# Tuning a helical minibinder against SdhE

The starting design is a helical minibinder of 91 residues that rests mainly on its third helix against the target, the FAD assembly factor SdhE from Thorsellia.

Target sequence: MTTHTNDNPLTPDQRARVKWACRRGMKELDLALMPFFDYEYDDLSYDEQVDFIRLLEHPDPDLFNWLMNKGLPQDEALQATIELIQNKNKQRGAVPYA

Starting design: SEAAKIAEKASKDLPKEEKSVVERFFALPDLLEEAENSNNSEKVKDNQYFFLKQIARAYIPEIAEIFKKHPKLGKAMKKELDEAMKYIEEQ

In silico complex, binder last:
Amino acid sequence: MTTHTNDNPLTPDQRARVKWACRRGMKELDLALMPFFDYEYDDLSYDEQVDFIRLLEHPDPDLFNWLMNKGLPQDEALQATIELIQNKNKQRGAVPYA
Amino acid sequence: SEAAKIAEKASKDLPKEEKSVVERFFALPDLLEEAENSNNSEKVKDNQYFFLKQIARAYIPEIAEIFKKHPKLGKAMKKELDEAMKYIEEQ
Repeated sequence: MTTHTNDNPLTPDQRARVKWACRRGMKELDLALMPFFDYEYDDLSYDEQVDFIRLLEHPDPDLFNWLMNKGLPQDEALQATIELIQNKNKQRGAVPYA
Repeated sequence: SEAAKIAEKASKDLPKEEKSVVERFFALPDLLEEAENSNNSEKVKDNQYFFLKQIARAYIPEIAEIFKKHPKLGKAMKKELDEAMKYIEEQ
């Protein structure tokens, strides 16, 4: 029932759902997605956050292949989201993840 | 790759989860070679190298535990593990 508007930040409940969705149980994906969420998500624009949420709706094999540059999502916004994750993770360097 | 073939043979009798870890860790050299030989930009390749290094480092504690539990496997793959450790340290 609740609608999301462009002017509203994500609620704590919505943020927690996104954090939960980042934990895929595949070590390779958790290493990319969980630190990106922990360090970058809150500083993303609203549109970038929505794109990240849409990306997380895809299956693990798709996410892994895209993060390894073994194909691209058809959606240009999702292509940009993959690149953003890769760039931020490289720039930040190795960090622990929960 | 040679490491991936050795890992597949040496891990055949392991429990499913341990076999998966061994096979995925020793497939990383193939993914690295694929990245090196790609037509991607150097920036994209550097992102791939970083990601592969992080994956390899994350698997090391599990690989060490598996080799401790299965000494014959550890002996069979000692050279491949030593090479992987050198690569991780150099990157």

At the center of the interface, the binder's F51 nestles among target residues E28, A32, L67 and M68. Nearby, binder L52 touches target M68, and binder I55 lies against target E28 and L31. Early in helix 3, N47 and F50 meet the target's Q86 to G93 stretch, while Q48 hydrogen-bonds to the backbone of target M68. Farther along, A58, Y59 and E62 gather around target K27.

Helix 2 supports this arrangement. Its R24 and E34 form salt bridges with target E28 and K70, respectively, and its own L31 leans on target M68.

All structures here are computer models, and each effect on binding is predicted from them rather than measured.

## N47->R, Q48->E and F50->L

What happens when these three positions early in helix 3 change together?

Prediction: The combination is expected to hurt badly. Originally, N47 hydrogen-bonds to target N87, Q48 bonds to the backbone of target M68, and F50 covers target N89, K90 and G93. The mutant cannot be placed reliably, so its new contacts are unknown. Replacing neutral amides with charges while removing a ring may spoil the fit, but no single mutation can be blamed.

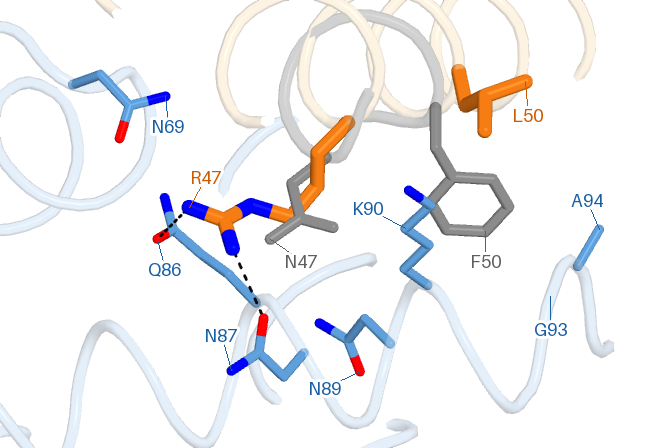
N47->R and F50->L near target Q86, N87, N89, K90 and G93, with old side chains in gray, new ones in orange and target residues in blue. Only one of the repeated predictions is pictured each time, with dashes for its possible hydrogen bonds; the description keeps to bonds found in a majority of the models.

## K43->H

Does histidine in place of lysine at this helix 3 position matter?

Prediction: K43->H is expected to make little difference, so the starting design stays. Lysine only grazes target N87, whereas histidine hydrogen-bonds to it. A bond at the rim may gain little because water could satisfy the same groups.

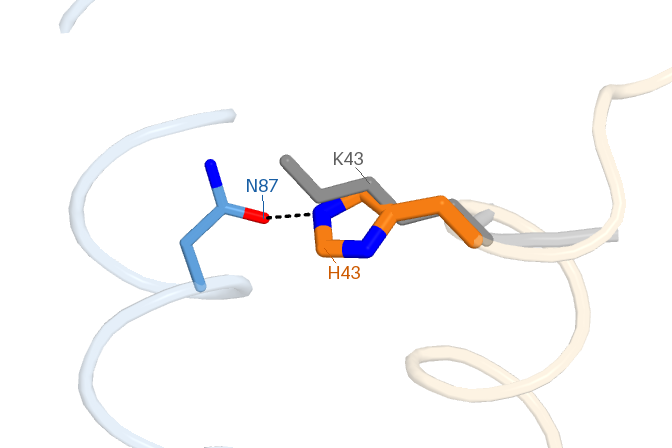
K43->H beside target N87.

## Y59->F

What if this helix 3 tyrosine gives up its hydroxyl?

Prediction: Y59->F is expected to help, and the mutant becomes the best design so far. Tyrosine lies against target K27 and E28 and hydrogen-bonds to E28. Phenylalanine keeps the packing without the bond. Lysine and glutamate have nonpolar carbons behind their charged tips, so a ring can suit them, and the hydroxyl may cost more to strip of water than its bond returns.

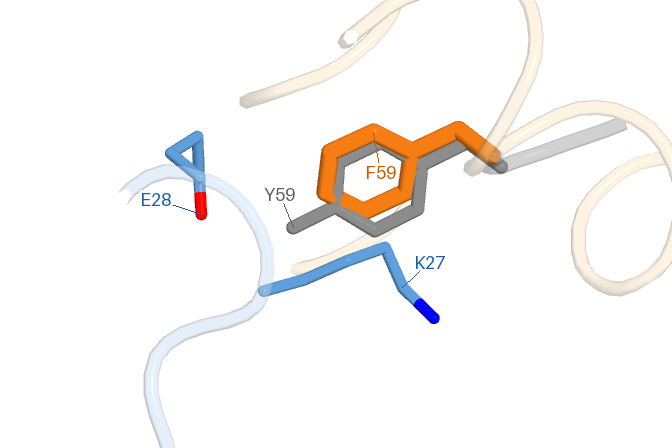
Y59->F with target K27 and E28.

## V44->I

How does an extra carbon at position 44 of helix 3 fare?

Prediction: No real change is expected from V44->I, and valine stays. Isoleucine rests against target N69, which valine only brushes, but this added contact with a polar side chain appears to be worth little.

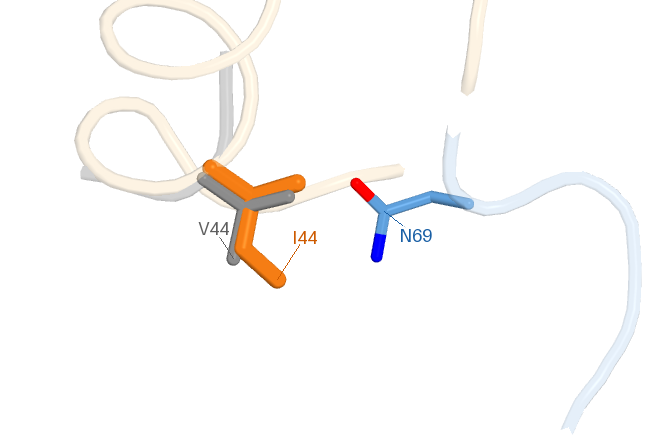
V44->I next to target N69.

## I55->R

What does arginine do in the middle of helix 3?

Prediction: I55->R is expected to hurt severely. Isoleucine fits against target E28 and L31, while the arginine mutant has no dependable bound arrangement. Although a nearby glutamate might seem a natural partner, the space probably suits a compact hydrocarbon better than a long, charged side chain.

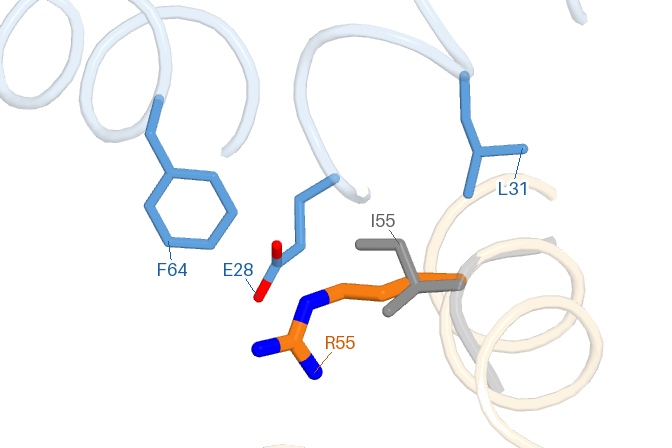
I55->R overlaid on the earlier design's pose, with target E28, L31 and F64.

## D82->K

Does reversing a charge on helix 4 change anything?

Prediction: The expected effect of D82->K is about nil, and it is not kept. Neither aspartate nor lysine makes lasting contact with the target, which likely explains the indifference.

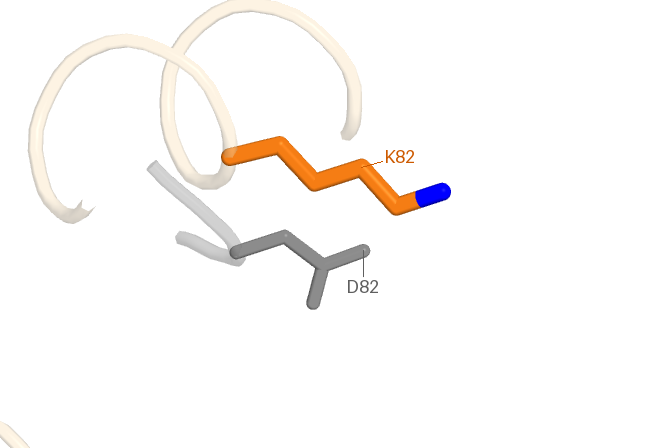
D82->K, with no target residue near enough to be drawn.

## A58->L

What follows when this helix 3 alanine grows into leucine?

Prediction: A58->L is expected neither to help nor to hurt, so alanine remains. Alanine touches target K27 and L31. Leucine keeps only K27, while binder Q54 takes up contact with target L31. The contacts seem to be redistributed without a net gain.

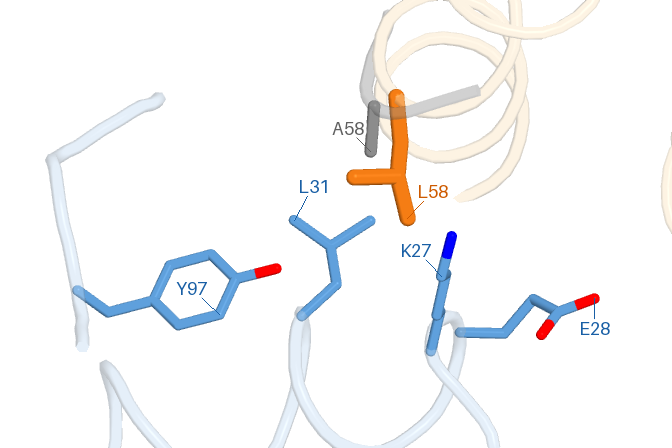
A58->L among target K27, E28, L31 and Y97.

## F50->L, I55->F and E62->P

How does helix 3 respond to these mutations along its length?

Prediction: Together they are expected to hurt a great deal. Beforehand, F50 lies on target N89, K90, G93 and A94, I55 meets target E28 and L31, and E62 forms a salt bridge with target K27. Afterward, no trustworthy placement emerges. Proline can disrupt a helix, phenylalanine may crowd position 55, and leucine may underfill position 50, but their effects cannot be separated.

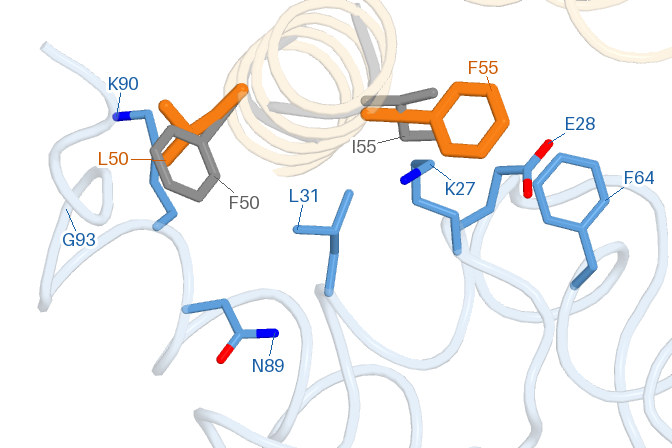
F50->L and I55->F overlaid on the earlier design's pose, near target E28, L31, F64, N89, K90 and G93.

## R24->Q, L31->Y and D46->Q

What comes of two mutations on helix 2 and one on helix 3?

Prediction: This set is expected to hurt. Glutamine at 24 gives up the salt bridge to target E28. Tyrosine at 31 retains leucine's contacts with target F64 and M68 and adds K70, while position 46 only skims target K90 either way. The lost charge pair is a plausible cause, though it is not tested alone.

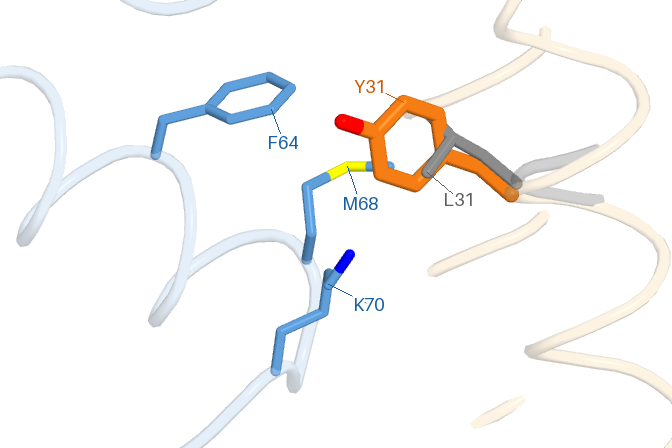
Binder L31->Y with target F64, M68 and K70.

## I55->Y

How does tyrosine compare with isoleucine at the center of helix 3?

Prediction: On its own, I55->Y is expected to hurt greatly. The ring still meets target E28, but it trades target L31 for F64. Read alongside the arginine mutant, this suggests that the site has little tolerance for large side chains with polar ends.

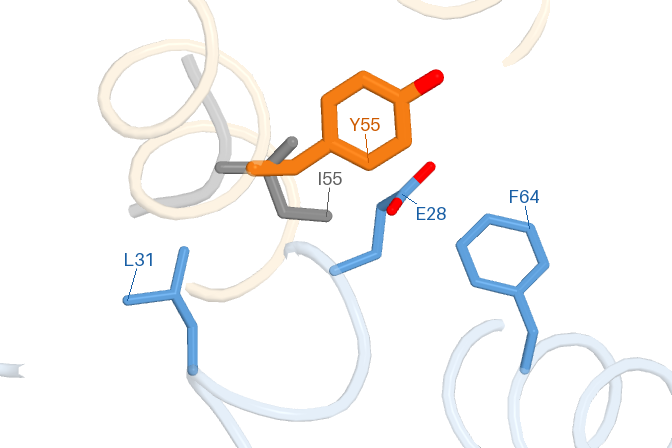
I55->Y with target E28, L31 and F64.

## R24->D, Q48->H and F59->N

What if helix 2 takes an aspartate while helix 3 takes histidine and asparagine?

Prediction: The trio is expected to hurt heavily. Aspartate at 24 loses the salt bridge with target E28. Histidine at 48 keeps a hydrogen bond to target N69, but loses the packing there and the bond to the M68 backbone. Asparagine at 59 bonds to target K27 in place of the ring's packing, and binder F51 also parts from E28. Stripping so much from around E28 may account for some of the damage.

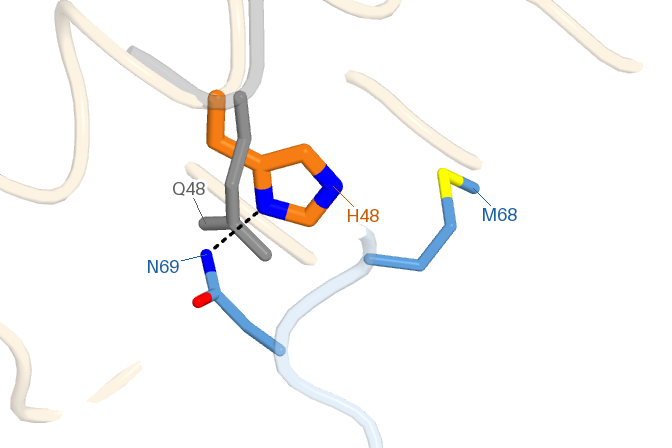
Q48->H beside target M68 and N69.

## E23->L, N40->F and E62->M

What happens when three polar residues turn hydrophobic?

Prediction: These mutations are expected to help, and all three join F59 in the best design so far. In the loop before helix 3, F40 settles against target N69, which asparagine hardly reached. Position 23 on helix 2 has no lasting target contact either way, and M62 on helix 3 gives up the salt bridge to target K27.

Elsewhere, binder Q54 leaves target A94 to lie against target L31 and hydrogen-bond to its backbone, while binder A58 loses touch with K27. The new loop contact or the shift of Q54 could explain the gain, but the credit belongs to the set.

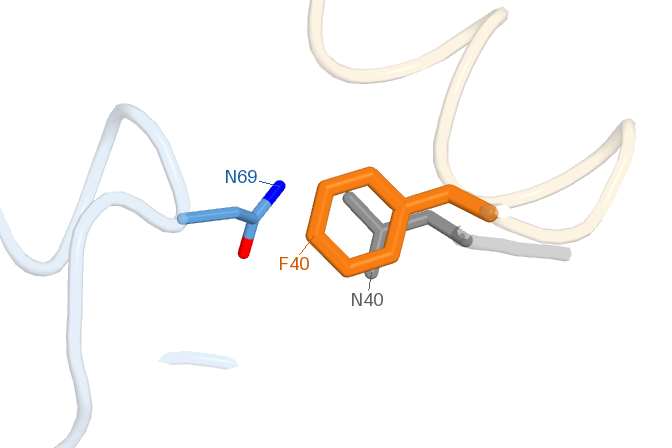
N40->F next to target N69.

## R24->Y, N47->K and I55->Y

How do two tyrosines and a lysine fare across helices 2 and 3?

Prediction: They are expected to hurt sharply. The mutations replace R24, which pairs with target E28, N47, which bonds to target N87, and I55, which sits against E28. The mutant's placement is too uncertain to assign new contacts. I55->Y was damaging alone in an earlier design, so it probably contributes here.

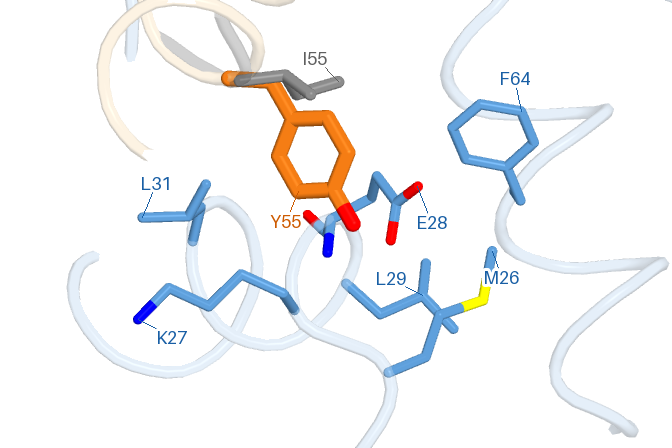
I55->Y overlaid on the earlier design's pose, with target residues including K27, E28, L31 and F64.

## R24->F, F40->L and V44->A

What about a ring on helix 2, with smaller side chains in the loop and on helix 3?

Prediction: This combination is expected to hurt. L40 still rests on target N69, and A44 grazes it much as valine did. F24, however, only brushes target E28 and F64, with no salt bridge. Binder L31 also loses target M68, and binder E34 loses target K70, suggesting that helix 2 as a whole sits less snugly.

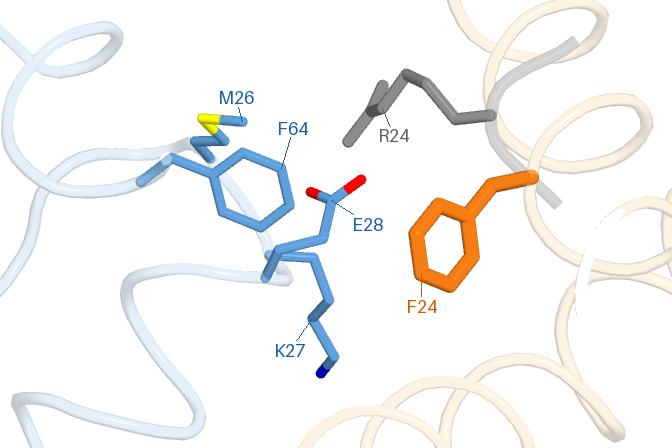
R24->F with target M26, K27, E28 and F64.

## F59->L

How does leucine compare with the ring at this helix 3 position?

Prediction: F59->L is expected to hurt. Leucine holds on to target K27 but not E28. Although binder A58 regains K27, binder Q54 loses its hold on target L31, and binder L31 leaves target M68. Hydrophobic character alone seems insufficient, perhaps because a broad ring spans K27 and E28 better.

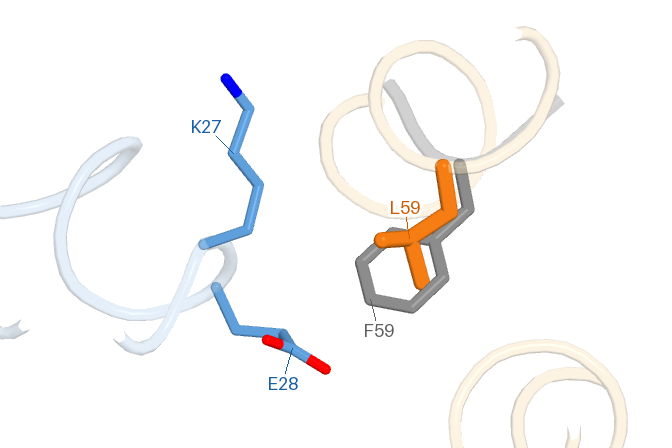
F59->L beside target K27 and E28.

## F59->Y

What does tyrosine do at position 59 now that other residues have changed?

Prediction: Restoring the hydroxyl with F59->Y is expected to hurt. The ring stays on target K27 and E28, the hydrogen bond to E28 returns, and binder A58 touches K27 again. Meanwhile, binder Q54 loses its packing and backbone bond with target L31. Phenylalanine is thus favored over tyrosine in both settings, despite lacking that bond to E28.

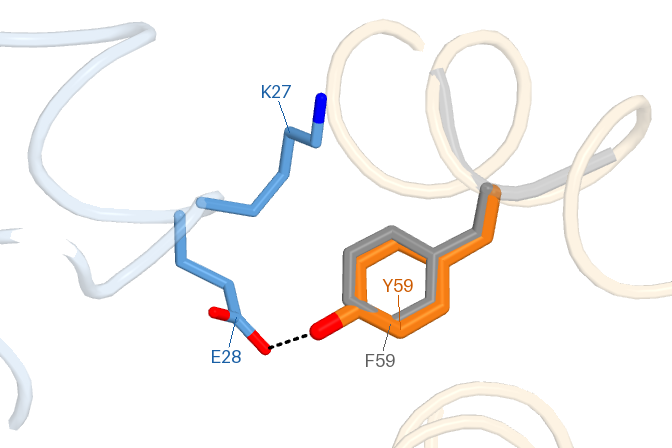
F59->Y beside target K27 and E28.

## F40->W, V44->L and F59->N

What results from larger side chains in the loop and early helix 3, plus asparagine at 59?

Prediction: The three are expected to hurt substantially. W40 keeps the loop against target N69, and L44 now lies against it too. N59, though, scarcely reaches target K27 and E28. Along helix 3, N47 loses target K90, F51 loses target E28, and Q54 loses its backbone bond to target L31. Removing the ring at 59 is a likely contributor, given the leucine result, but it is not isolated here.

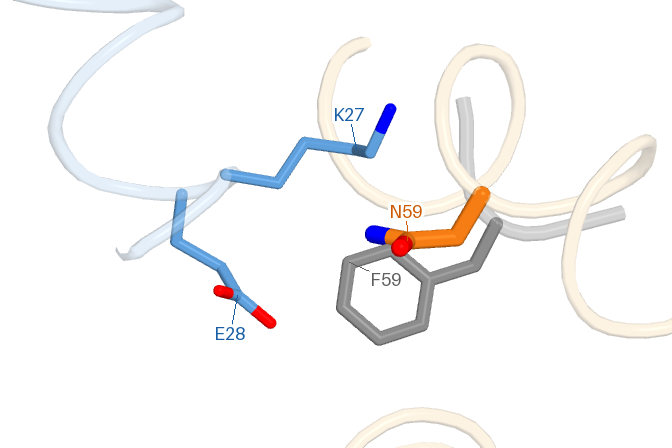
F59->N with target K27 and E28.

## The final design and what SdhE wants from a binder

The best design overall carries E23->L, N40->F, Y59->F and E62->M. It is predicted to be far better than the start, and its interface is modelled with confidence.

Final design: SEAAKIAEKASKDLPKEEKSVVLRFFALPDLLEEAENSNFSEKVKDNQYFFLKQIARAFIPMIAEIFKKHPKLGKAMKKELDEAMKYIEEQ

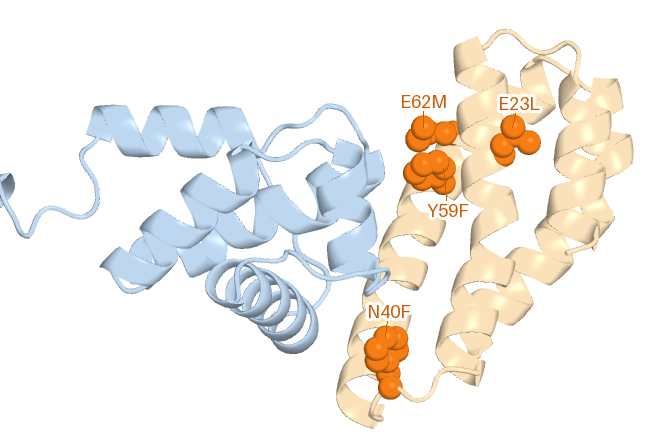
The whole final complex, with the target in pale blue, the binder in pale orange and side chains that differ from the start as orange spheres.

The predictions favor a hydrophobic face on helix 3, with F51, L52, I55, A58 and F59 covering the target around K27, E28, L31 and M68. The clearest preferences are for compact, nonpolar isoleucine at 55 and phenylalanine at 59. F51 and L52 are never mutated, so their importance is inferred from contacts alone.

Around this core, the favored design uses the neutral amides N47, Q48 and Q54 to hydrogen-bond with target N87 and the backbones of M68 and L31, respectively. It sets the ring of F50 against target N89, K90 and G93, and that of F40 against target N69. It also keeps R24 and E34 opposite target E28 and K70. Support for these choices is less direct, coming from contacts and combined mutations.

The predictions argue against arginine or tyrosine at 55 and against leucine or tyrosine at 59. Every combination that replaces R24 or F50 also fares poorly, whereas E62's salt bridge appears dispensable. Extra contacts from positions 43 and 44 bring no clear gain, so an added hydrogen bond or a larger side chain seems to matter less than preserving the fit around target E28.